Scientist: An arginine stands out on one helix of our target, Cro from Enterobacteriaceae, near a mix of hydrophobic and acidic residues. The binder is a nanobody, numbered sequentially along its chain.

The target is MMTFTLKDYASQVGQVRAGERLGVTQIAISKAVRSGRNIVVHVTDDGKVSAYESKPFPAKAKKNKSVKSIHSNSGSGV

The starting nanobody is QVQLVESGGGLVQAGGSLRLSCAASGSISAILVEGWYRQAPGKQRELVATIAFNGKIEYADSVKGRFTISRDNAKNTVYLQMNSLKPEDTAVYYCRHLGYVGNDLGPYWGQGTQVTVSS

Modelled complex:
């Protein structure tokens, strides 16, 4: 399993491809990269792609008060 | 489609050197990781060396300090310089690319090249 920053991954494969592999829009990729969010992309040897975000502890984000993850509907189709 | 063309394998005496080359042909649109793997008779295929698009390089402990992976971006070719070869290095060496062809991200493998190190 290899890891890359979202910025490097999206720069290499394009933001549309990054979005398609991660199940988000190209706009969401663009926003995440520009805001400097600490997102790491995991790529398996068979080409499965996932991403995880690191946040400082303690978190200061009241606007992210629910800590509603991108995978809030994980295990269901969307 | 994509073809990986390997060259440079052969028979060599212990202590000798070989350089393997892997040229990719076809429509790879974005490369993430390139590397070399090997499989000796009766053993599982093992990683030898990888180089990522961001320049990160990894080696198996058994080859560290003796083997060097490199990339020539102008030729779209990956090399494995193998120095101080030992009989234990005898194996089929496979080139592997992890990259996109169209919208499919999958590993692509070469056919393999035999390296035989005589004692």
């Amino acid at each position: 399993m290899m890891t890359f920053t979202l910025k490097d991954y999206a720069s290499q494969v394009g933001q549309v491809r990054a979005g398609e592999r991660l199940g988000v829009t190209q706009i969401a990729i663009s926003k995440a990269v520009r805001s400097g969010r600490n997102i790491v992309v995991h790529v398996t040897d068979d080409g499965k792609v996932s991403a995880y975000e690191s946040k400082p502890f303690p978190a200061k984000a009241k606007k992210n008060k629910s800590v509603k993850s991108i995978h809030s509907n994980s295990g269901s189709g969307v | 489609q994509v073809q990986l063309v390997e060259s440079g394998g052969g028979l060599v005496q212990a202590g000798g050197s070989l350089r393997l080359s892997c040229a990719a042909s076809g429509s790879i649109s974005a490369i993430l990781v390139e590397g070399w793997y090997r499989q000796a008779p009766g053993k599982q295929r093992e990683l030898v060396a990888t180089i990522a698009f961001n320049g990160k390089i990894e080696y198996a402990d058994s080859v560290k300090g003796r083997f060097t992976i490199s990339r020539d971006n102008a030729k779209n070719t990956v090399y494995l310089q193998m120095n101080s070869l030992k009989p234990e290095d005898t194996a089929v060496y496979y080139c592997r690319h992890l990259g996109y062809v169209g919208n499919d991200l999958g590993p692509y493998w070469g056919q393999g090249t035999q390296v035989t190190v005589s004692s």

Colleague: Every structure and binding outcome here comes from computation, with no experiment behind it.

Scientist: The first variant has S29D and E58K. Binder Ser29, in CDR1, hydrogen-bonds to that arginine, Cro's Arg17, while Glu58 in CDR2 has no stable contact. What happens?

Colleague: It is predicted to bind better and becomes the template for further replacements. Asp29 forms a salt bridge with Arg17, and Lys58 lies against Cro's Met2 and hydrogen-bonds to the Met1 backbone. Either gain could be responsible.

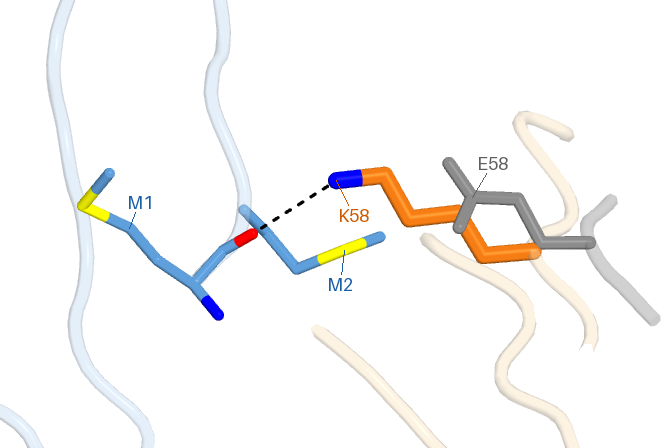
E58K beside Cro's Met1 and Met2, with the old side chain gray, the new one orange and target residues blue. These views use one predicted model apiece and draw its polar contacts as dashes; the text goes by what most predictions agree on, which may be fewer bonds.

Scientist: What about Y100V and D104S in CDR3? Tyr100 hydrogen-bonds to Cro's Tyr9 and covers Val13, Arg17 and Arg21. Asp104 grazes Arg21.

Colleague: That pair is computed to be unfavorable. Val100 keeps Val13 and Arg17 but loses Tyr9 and Arg21, probably for lack of reach. Ser104 still only grazes Arg21.

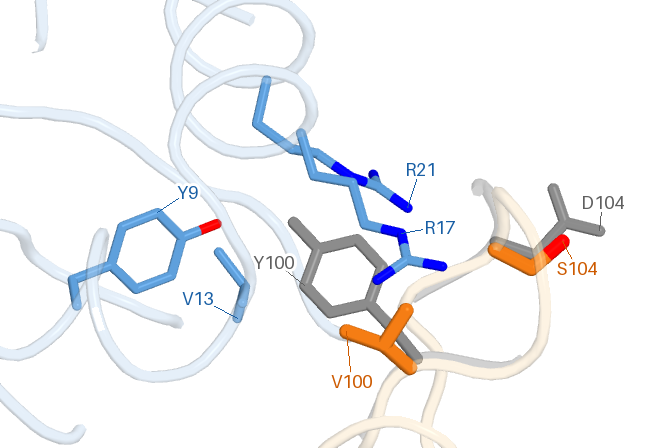
Y100V and D104S with Cro's Tyr9, Val13, Arg17 and Arg21.

Scientist: And G102D with N103I? Gly102 and Asn103 make backbone hydrogen bonds with Cro's Arg17 and Arg21, respectively.

Colleague: The variant is predicted to bind worse. Both bonds disappear, with Asp102 finding no lasting partner and Ile103 resting against Cro's Arg21 and Gly47. The loop may need glycine's flexibility.

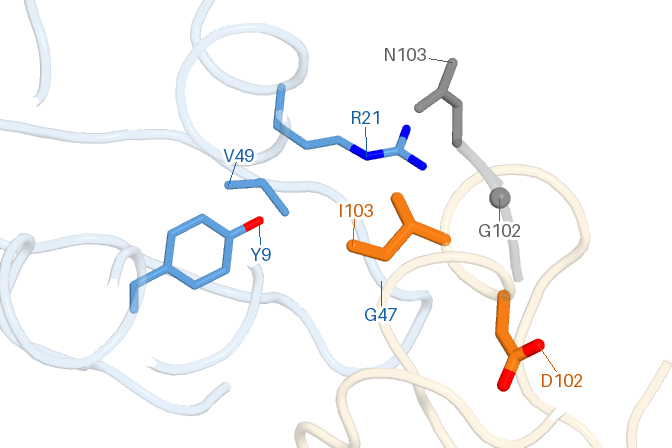
N103I and G102D near Cro's Tyr9, Arg21, Gly47 and Val49, with the old binder overlaid on the new pose.

Scientist: Next are Y100F and L105Y. Tyr100 bonds to Cro's Tyr9 through its hydroxyl, and Leu105 touches Cro's Gly47.

Colleague: These are computed to be favorable, and both enter the template. Phe100 gives up the bond but still covers Val13, Arg17 and Arg21. Tyr105 meets Arg21 and Gly47 and hydrogen-bonds to the Gly47 backbone, which may outweigh that loss and the loss of Asn103's bond.

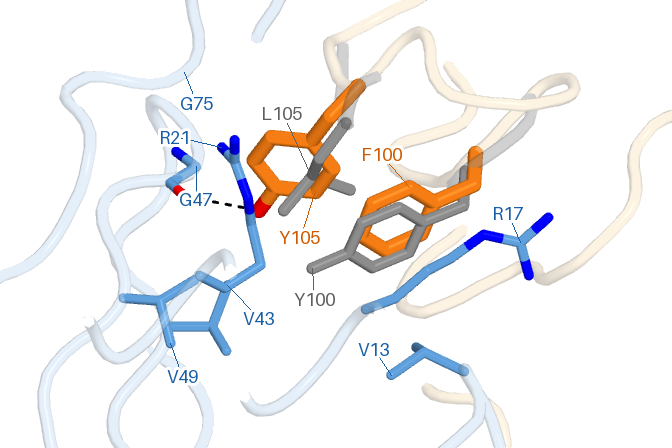
Y100F and L105Y among Cro's Val13, Arg17, Arg21, Gly47 and Val49, with the old binder overlaid on the new pose.

Scientist: How about V33I, I57T and D104T? Only Val33 has a firm contact, with Cro's Met2.

Colleague: Predicted binding is about the same, so the template stays. Ile33 also reaches Cro's Val43, while the threonines add little. Asp29's salt bridge is lost, perhaps cancelling the gain.

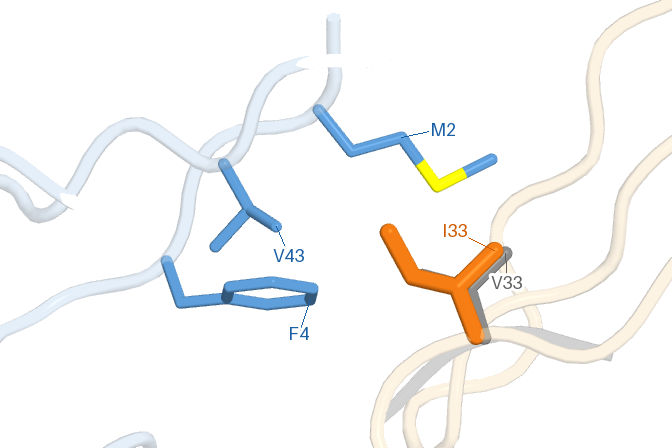
V33I with Cro's Met2, Phe4 and Val43.

Scientist: Take L32V, L98D and P107T. Leu32 sits against Cro's Tyr9 and Val13, Leu98 against Gly47, and Pro107 has no stable partner.

Colleague: This variant is predicted to bind far worse. Val32 touches Cro's Phe4 instead, Thr107 finds nothing, and Tyr105 loses its hydrogen bond. Asp98 brushes Cro's Asp45, so repulsion may compound the lost hydrophobic contacts.

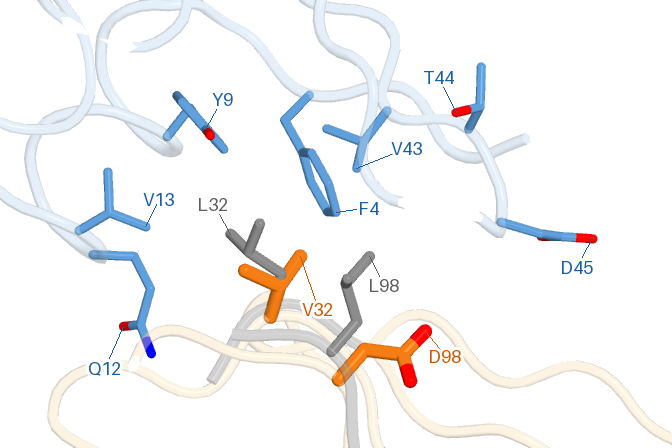
L32V and L98D near Cro's Phe4, Tyr9, Val13 and Asp45.

Scientist: What of F53A, R96N and F100T? Phe53 lies against Cro's Phe4, Asp8 and Gln12, Arg96 bonds to the Asp45 backbone, and Phe100 spans Val13 and both arginines.

Colleague: The combination is computed to be strongly unfavorable. No reliable bound arrangement emerges, so new contacts cannot be read. Removing both rings and the arginine presumably strips away too much.

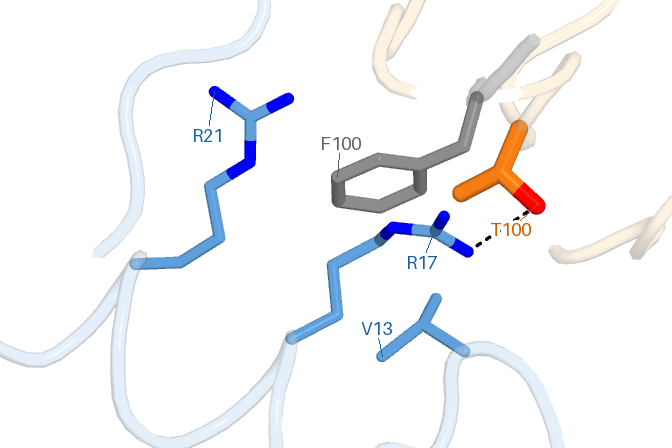
F100T with Cro's Val13, Arg17 and Arg21.

Scientist: And A30R with N54I? Ala30 touches Cro's Val13, and Asn54 touches Phe4.

Colleague: Binding is predicted to be worse. Both keep those contacts, with Arg30 adding Cro's Gln12 and Ile54 adding Asp8. But Arg30 brings positive charge close to Arg17, a plausible cost.

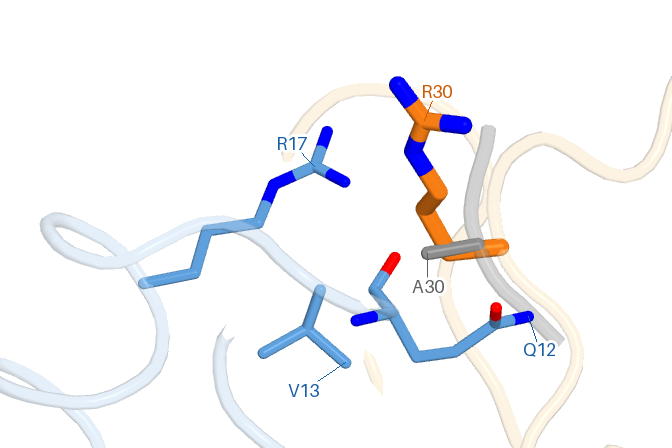
A30R beside Cro's Gln12, Val13 and Arg17.

Scientist: Now A52P, K58A and F100S. Ala52 touches Cro's Met2 and Phe4, Lys58 now only skims Met1 and Met2, and Phe100 covers Val13 and the arginines.

Colleague: Together they are computed to be very unfavorable. Pro52 keeps its partners, Ala58 has none, and Ser100 retains only Arg17. Tyr105's hydrogen bond also goes. The missing ring is a likely contributor.

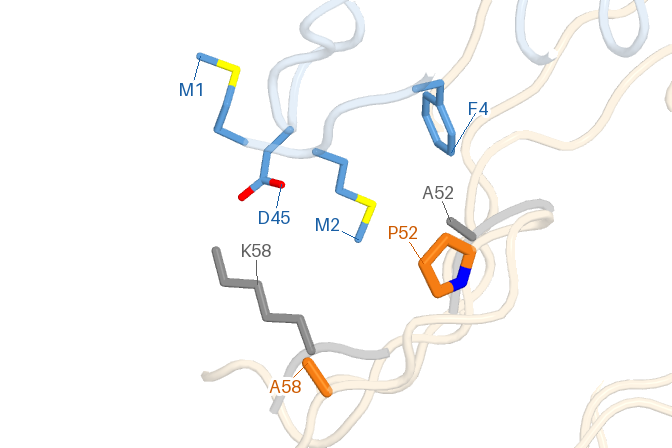
A52P and K58A near Cro's Met1, Met2, Phe4 and Asp45.

Scientist: What about N54R, K56N and R96N? Asn54 touches Cro's Phe4, Lys56 touches Met2, and Arg96 bonds to the Asp45 backbone.

Colleague: The variant is predicted to bind much worse. Arg54 trades Phe4 for a salt bridge with Cro's Asp8, Asn56 hardly reaches Met2, and Asn96 loses contact. The new bridge apparently cannot repay those losses.

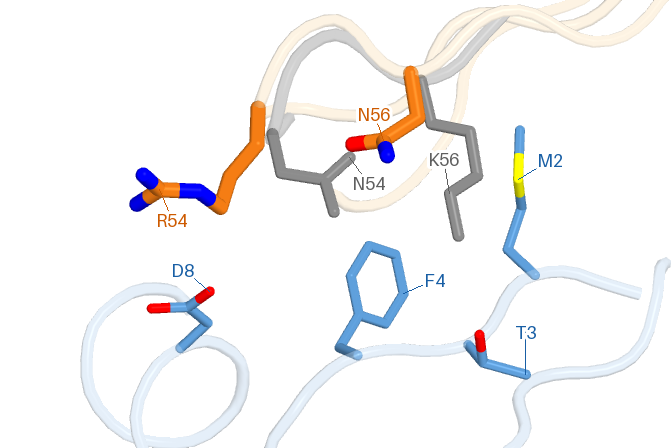
N54R and K56N with Cro's Met2, Thr3, Phe4 and Asp8.

Scientist: Then V33I, E34Q and N54T? Val33 meets Cro's Met2, Asn54 meets Phe4, and Glu34 has no stable contact.

Colleague: This one is predicted to bind better and becomes the template. Ile33 contacts Cro's Met2, Phe4 and Val43, Thr54 keeps Phe4, and Gln34 stays uninvolved. Lys58 regains its bond to Met1. Fuller hydrophobic packing may help, but V33I also appeared in the unchanged variant, so it cannot take sole credit.

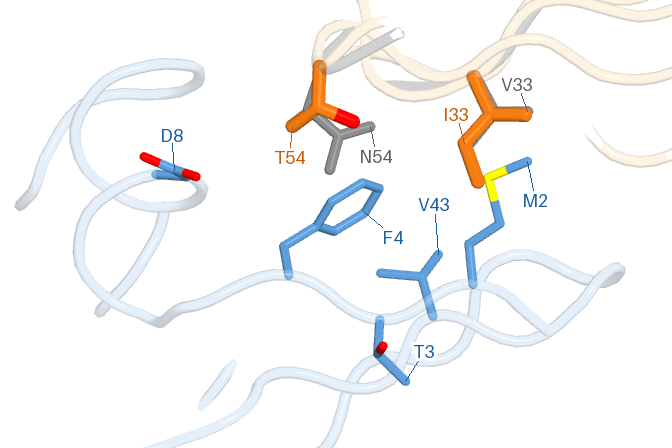
V33I and N54T among Cro's Met2, Phe4, Asp8 and Val43.

Scientist: How do A30V and Y105F fare? Ala30 touches Cro's Val13, and Tyr105 contacts Arg21 and bonds to the Gly47 backbone.

Colleague: They are computed to be unfavorable. Val30 adds Cro's Gln12 and Phe105 adds Val49, but the Gly47 bond and Asp29's salt bridge vanish. Those polar links seem worth more than the extra packing.

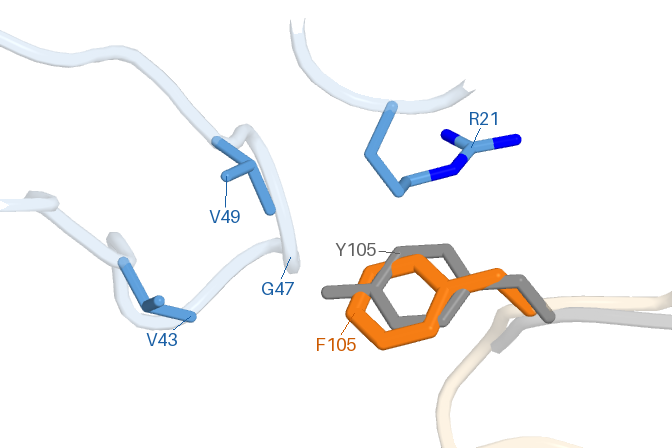
Y105F with Cro's Arg21, Val43, Gly47 and Val49.

Scientist: And D29F with F53S? Asp29 pairs with Cro's Arg17, while Phe53 covers Phe4, Asp8 and Gln12.

Colleague: Far worse binding is predicted. Phe29 only brushes Arg17, and Ser53 keeps just Gln12. Losing the charge pair, the aromatic contact or both could explain it.

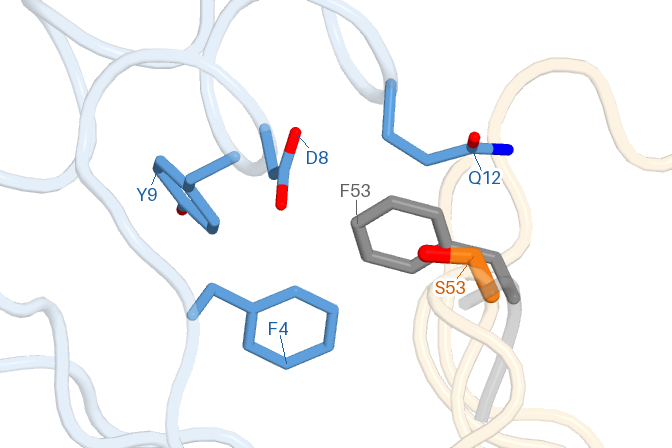
F53S near Cro's Phe4, Asp8, Tyr9 and Gln12.

Scientist: Consider F53Y and Y105L. Phe53 has those same partners, and Tyr105 has Cro's Arg21 and Gly47.

Colleague: The pair is computed to be highly unfavorable. Tyr53 keeps Phe4 and Gln12 and bonds to the Asp8 backbone, while Leu105 keeps its neighbors without the hydrogen bond. That loss may matter, though the contacts hardly explain so large a drop.

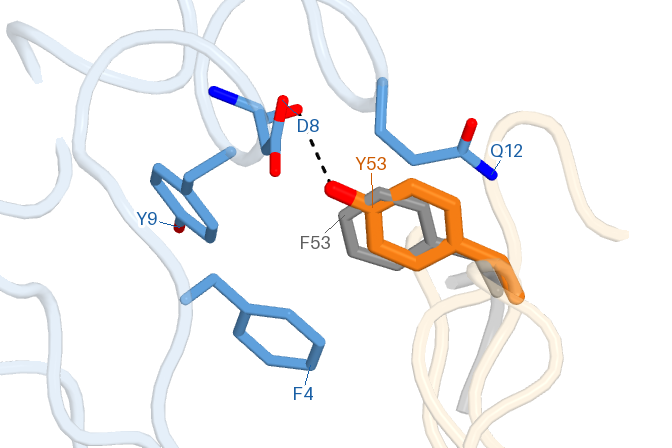
F53Y beside Cro's Phe4, Asp8, Tyr9 and Gln12.

Scientist: What about D29Y and F53L, at the salt bridge to Cro's Arg17 and the ring against Cro's Phe4?

Colleague: That variant is predicted to bind far worse, and its placement is too uncertain to assign contacts. Presumably tyrosine cannot stand in for the charge, or leucine for the flat ring.

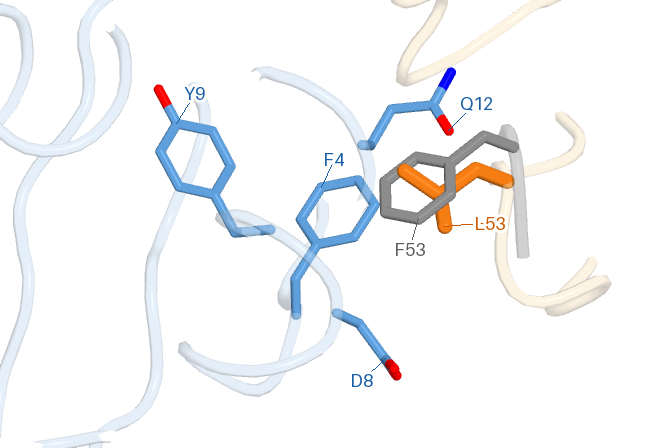
F53L with Cro's Phe4, Asp8, Tyr9 and Gln12.

Scientist: Next, A30Y and K58V. Ala30 touches Cro's Val13, and Lys58 touches Met2 and bonds to the Met1 backbone.

Colleague: These are computed to be strongly unfavorable. Val58 keeps Met2 but loses the bond. Tyr30 reaches Val13 and Arg17, and Asp29's salt bridge disappears, suggesting that the ring crowds it out.

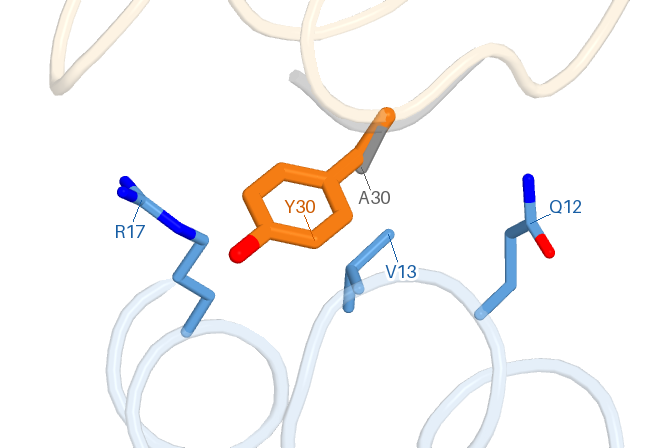
A30Y near Cro's Gln12, Val13 and Arg17.

Scientist: And I31T, I51M and Y105F? Ile31's backbone bonds to Cro's Gln12, Ile51 skims Met2, and Tyr105 bonds to Gly47.

Colleague: The variant is predicted to bind worse. Thr31 and Met51 preserve the old contacts. Phe105 again gains Cro's Val49 and loses the bond, and Phe100 slips off Arg21. The repeat suggests that the hydroxyl matters.

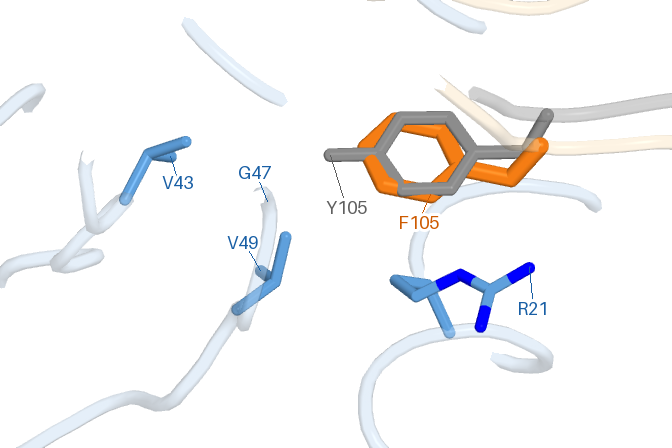
Y105F among Cro's Arg21, Val43, Gly47 and Val49.

Scientist: How about T50I, F53L and R96H? Thr50 grazes Cro's Met2, Phe53 covers Phe4, Asp8 and Gln12, and Arg96 bonds to the Asp45 backbone.

Colleague: They are computed to be very unfavorable. Ile50 settles against Met2 and His96 keeps the bond, but Leu53 holds only Gln12. Thr54 also leaves Phe4, so CDR2 probably loosens without the ring.

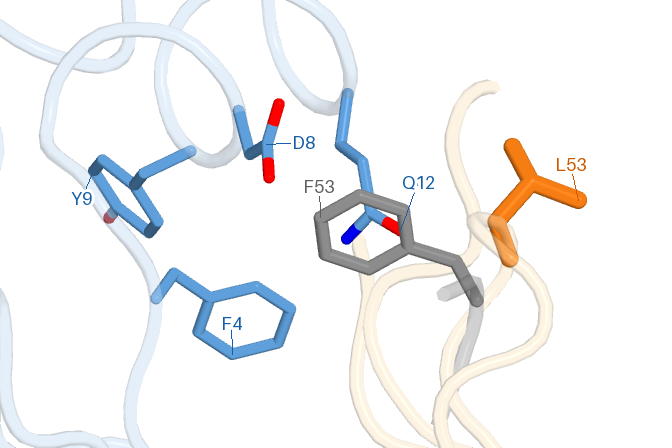
F53L beside Cro's Phe4, Asp8, Tyr9 and Gln12.

Scientist: What of D29N, A30D and K56R? Asp29 pairs with Cro's Arg17, Ala30 touches Val13, and Lys56 skims Met2 and Thr3.

Colleague: Binding is predicted to be worse. Asn29 loses contact, Asp30 takes over the salt bridge while keeping Val13, and Arg56 changes little. The charge seems better placed at position 29.

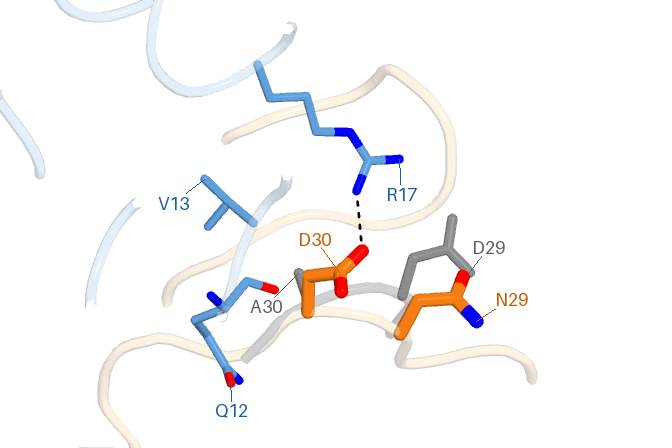
A30D and D29N with Cro's Gln12, Val13 and Arg17.

Scientist: Which design comes out best overall?

Colleague: The template carrying S29D, V33I, E34Q, N54T, E58K, Y100F and L105Y. It is predicted to bind far better than the start, with a confidently modelled interface.

Its sequence is QVQLVESGGGLVQAGGSLRLSCAASGSIDAILIQGWYRQAPGKQRELVATIAFTGKIKYADSVKGRFTISRDNAKNTVYLQMNSLKPEDTAVYYCRHLGFVGNDYGPYWGQGTQVTVSS

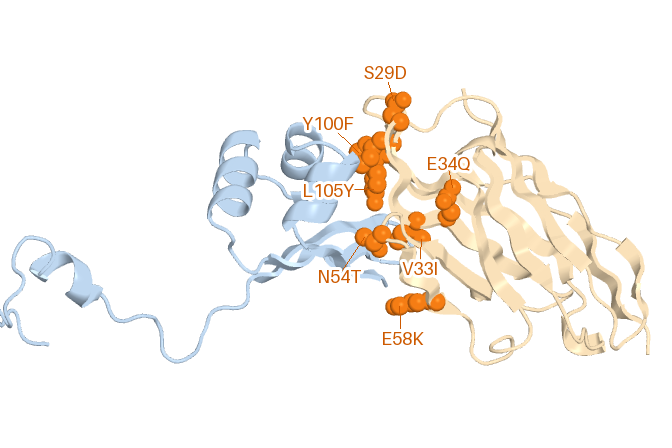
The final complex, with Cro pale blue, the nanobody pale orange and side chains that differ from the start as orange spheres.

Scientist: So what does Cro want from a binder?

Colleague: The replacements came in groups, so each preference is an inference. The predictions favor aromatic rings in the binder: Phe53 against Cro's Phe4, Phe100 across Val13, Arg17 and Arg21, and Tyr105 with its hydroxyl available to the Gly47 backbone. They favor Asp29 opposite Cro's Arg17, a small Ala30 beside it, and hydrophobic Leu32, Ile33 and Leu98. Long, basic Lys58 and Arg96 suit the backbone at Cro's Met1 and Asp45, and Gly102 suits the loop by Arg17.

They disfavor shrinking those rings, adding bulk or positive charge at binder position 30, and placing an acid near Cro's Asp45. A new contact seldom appears to repay the loss of an established one.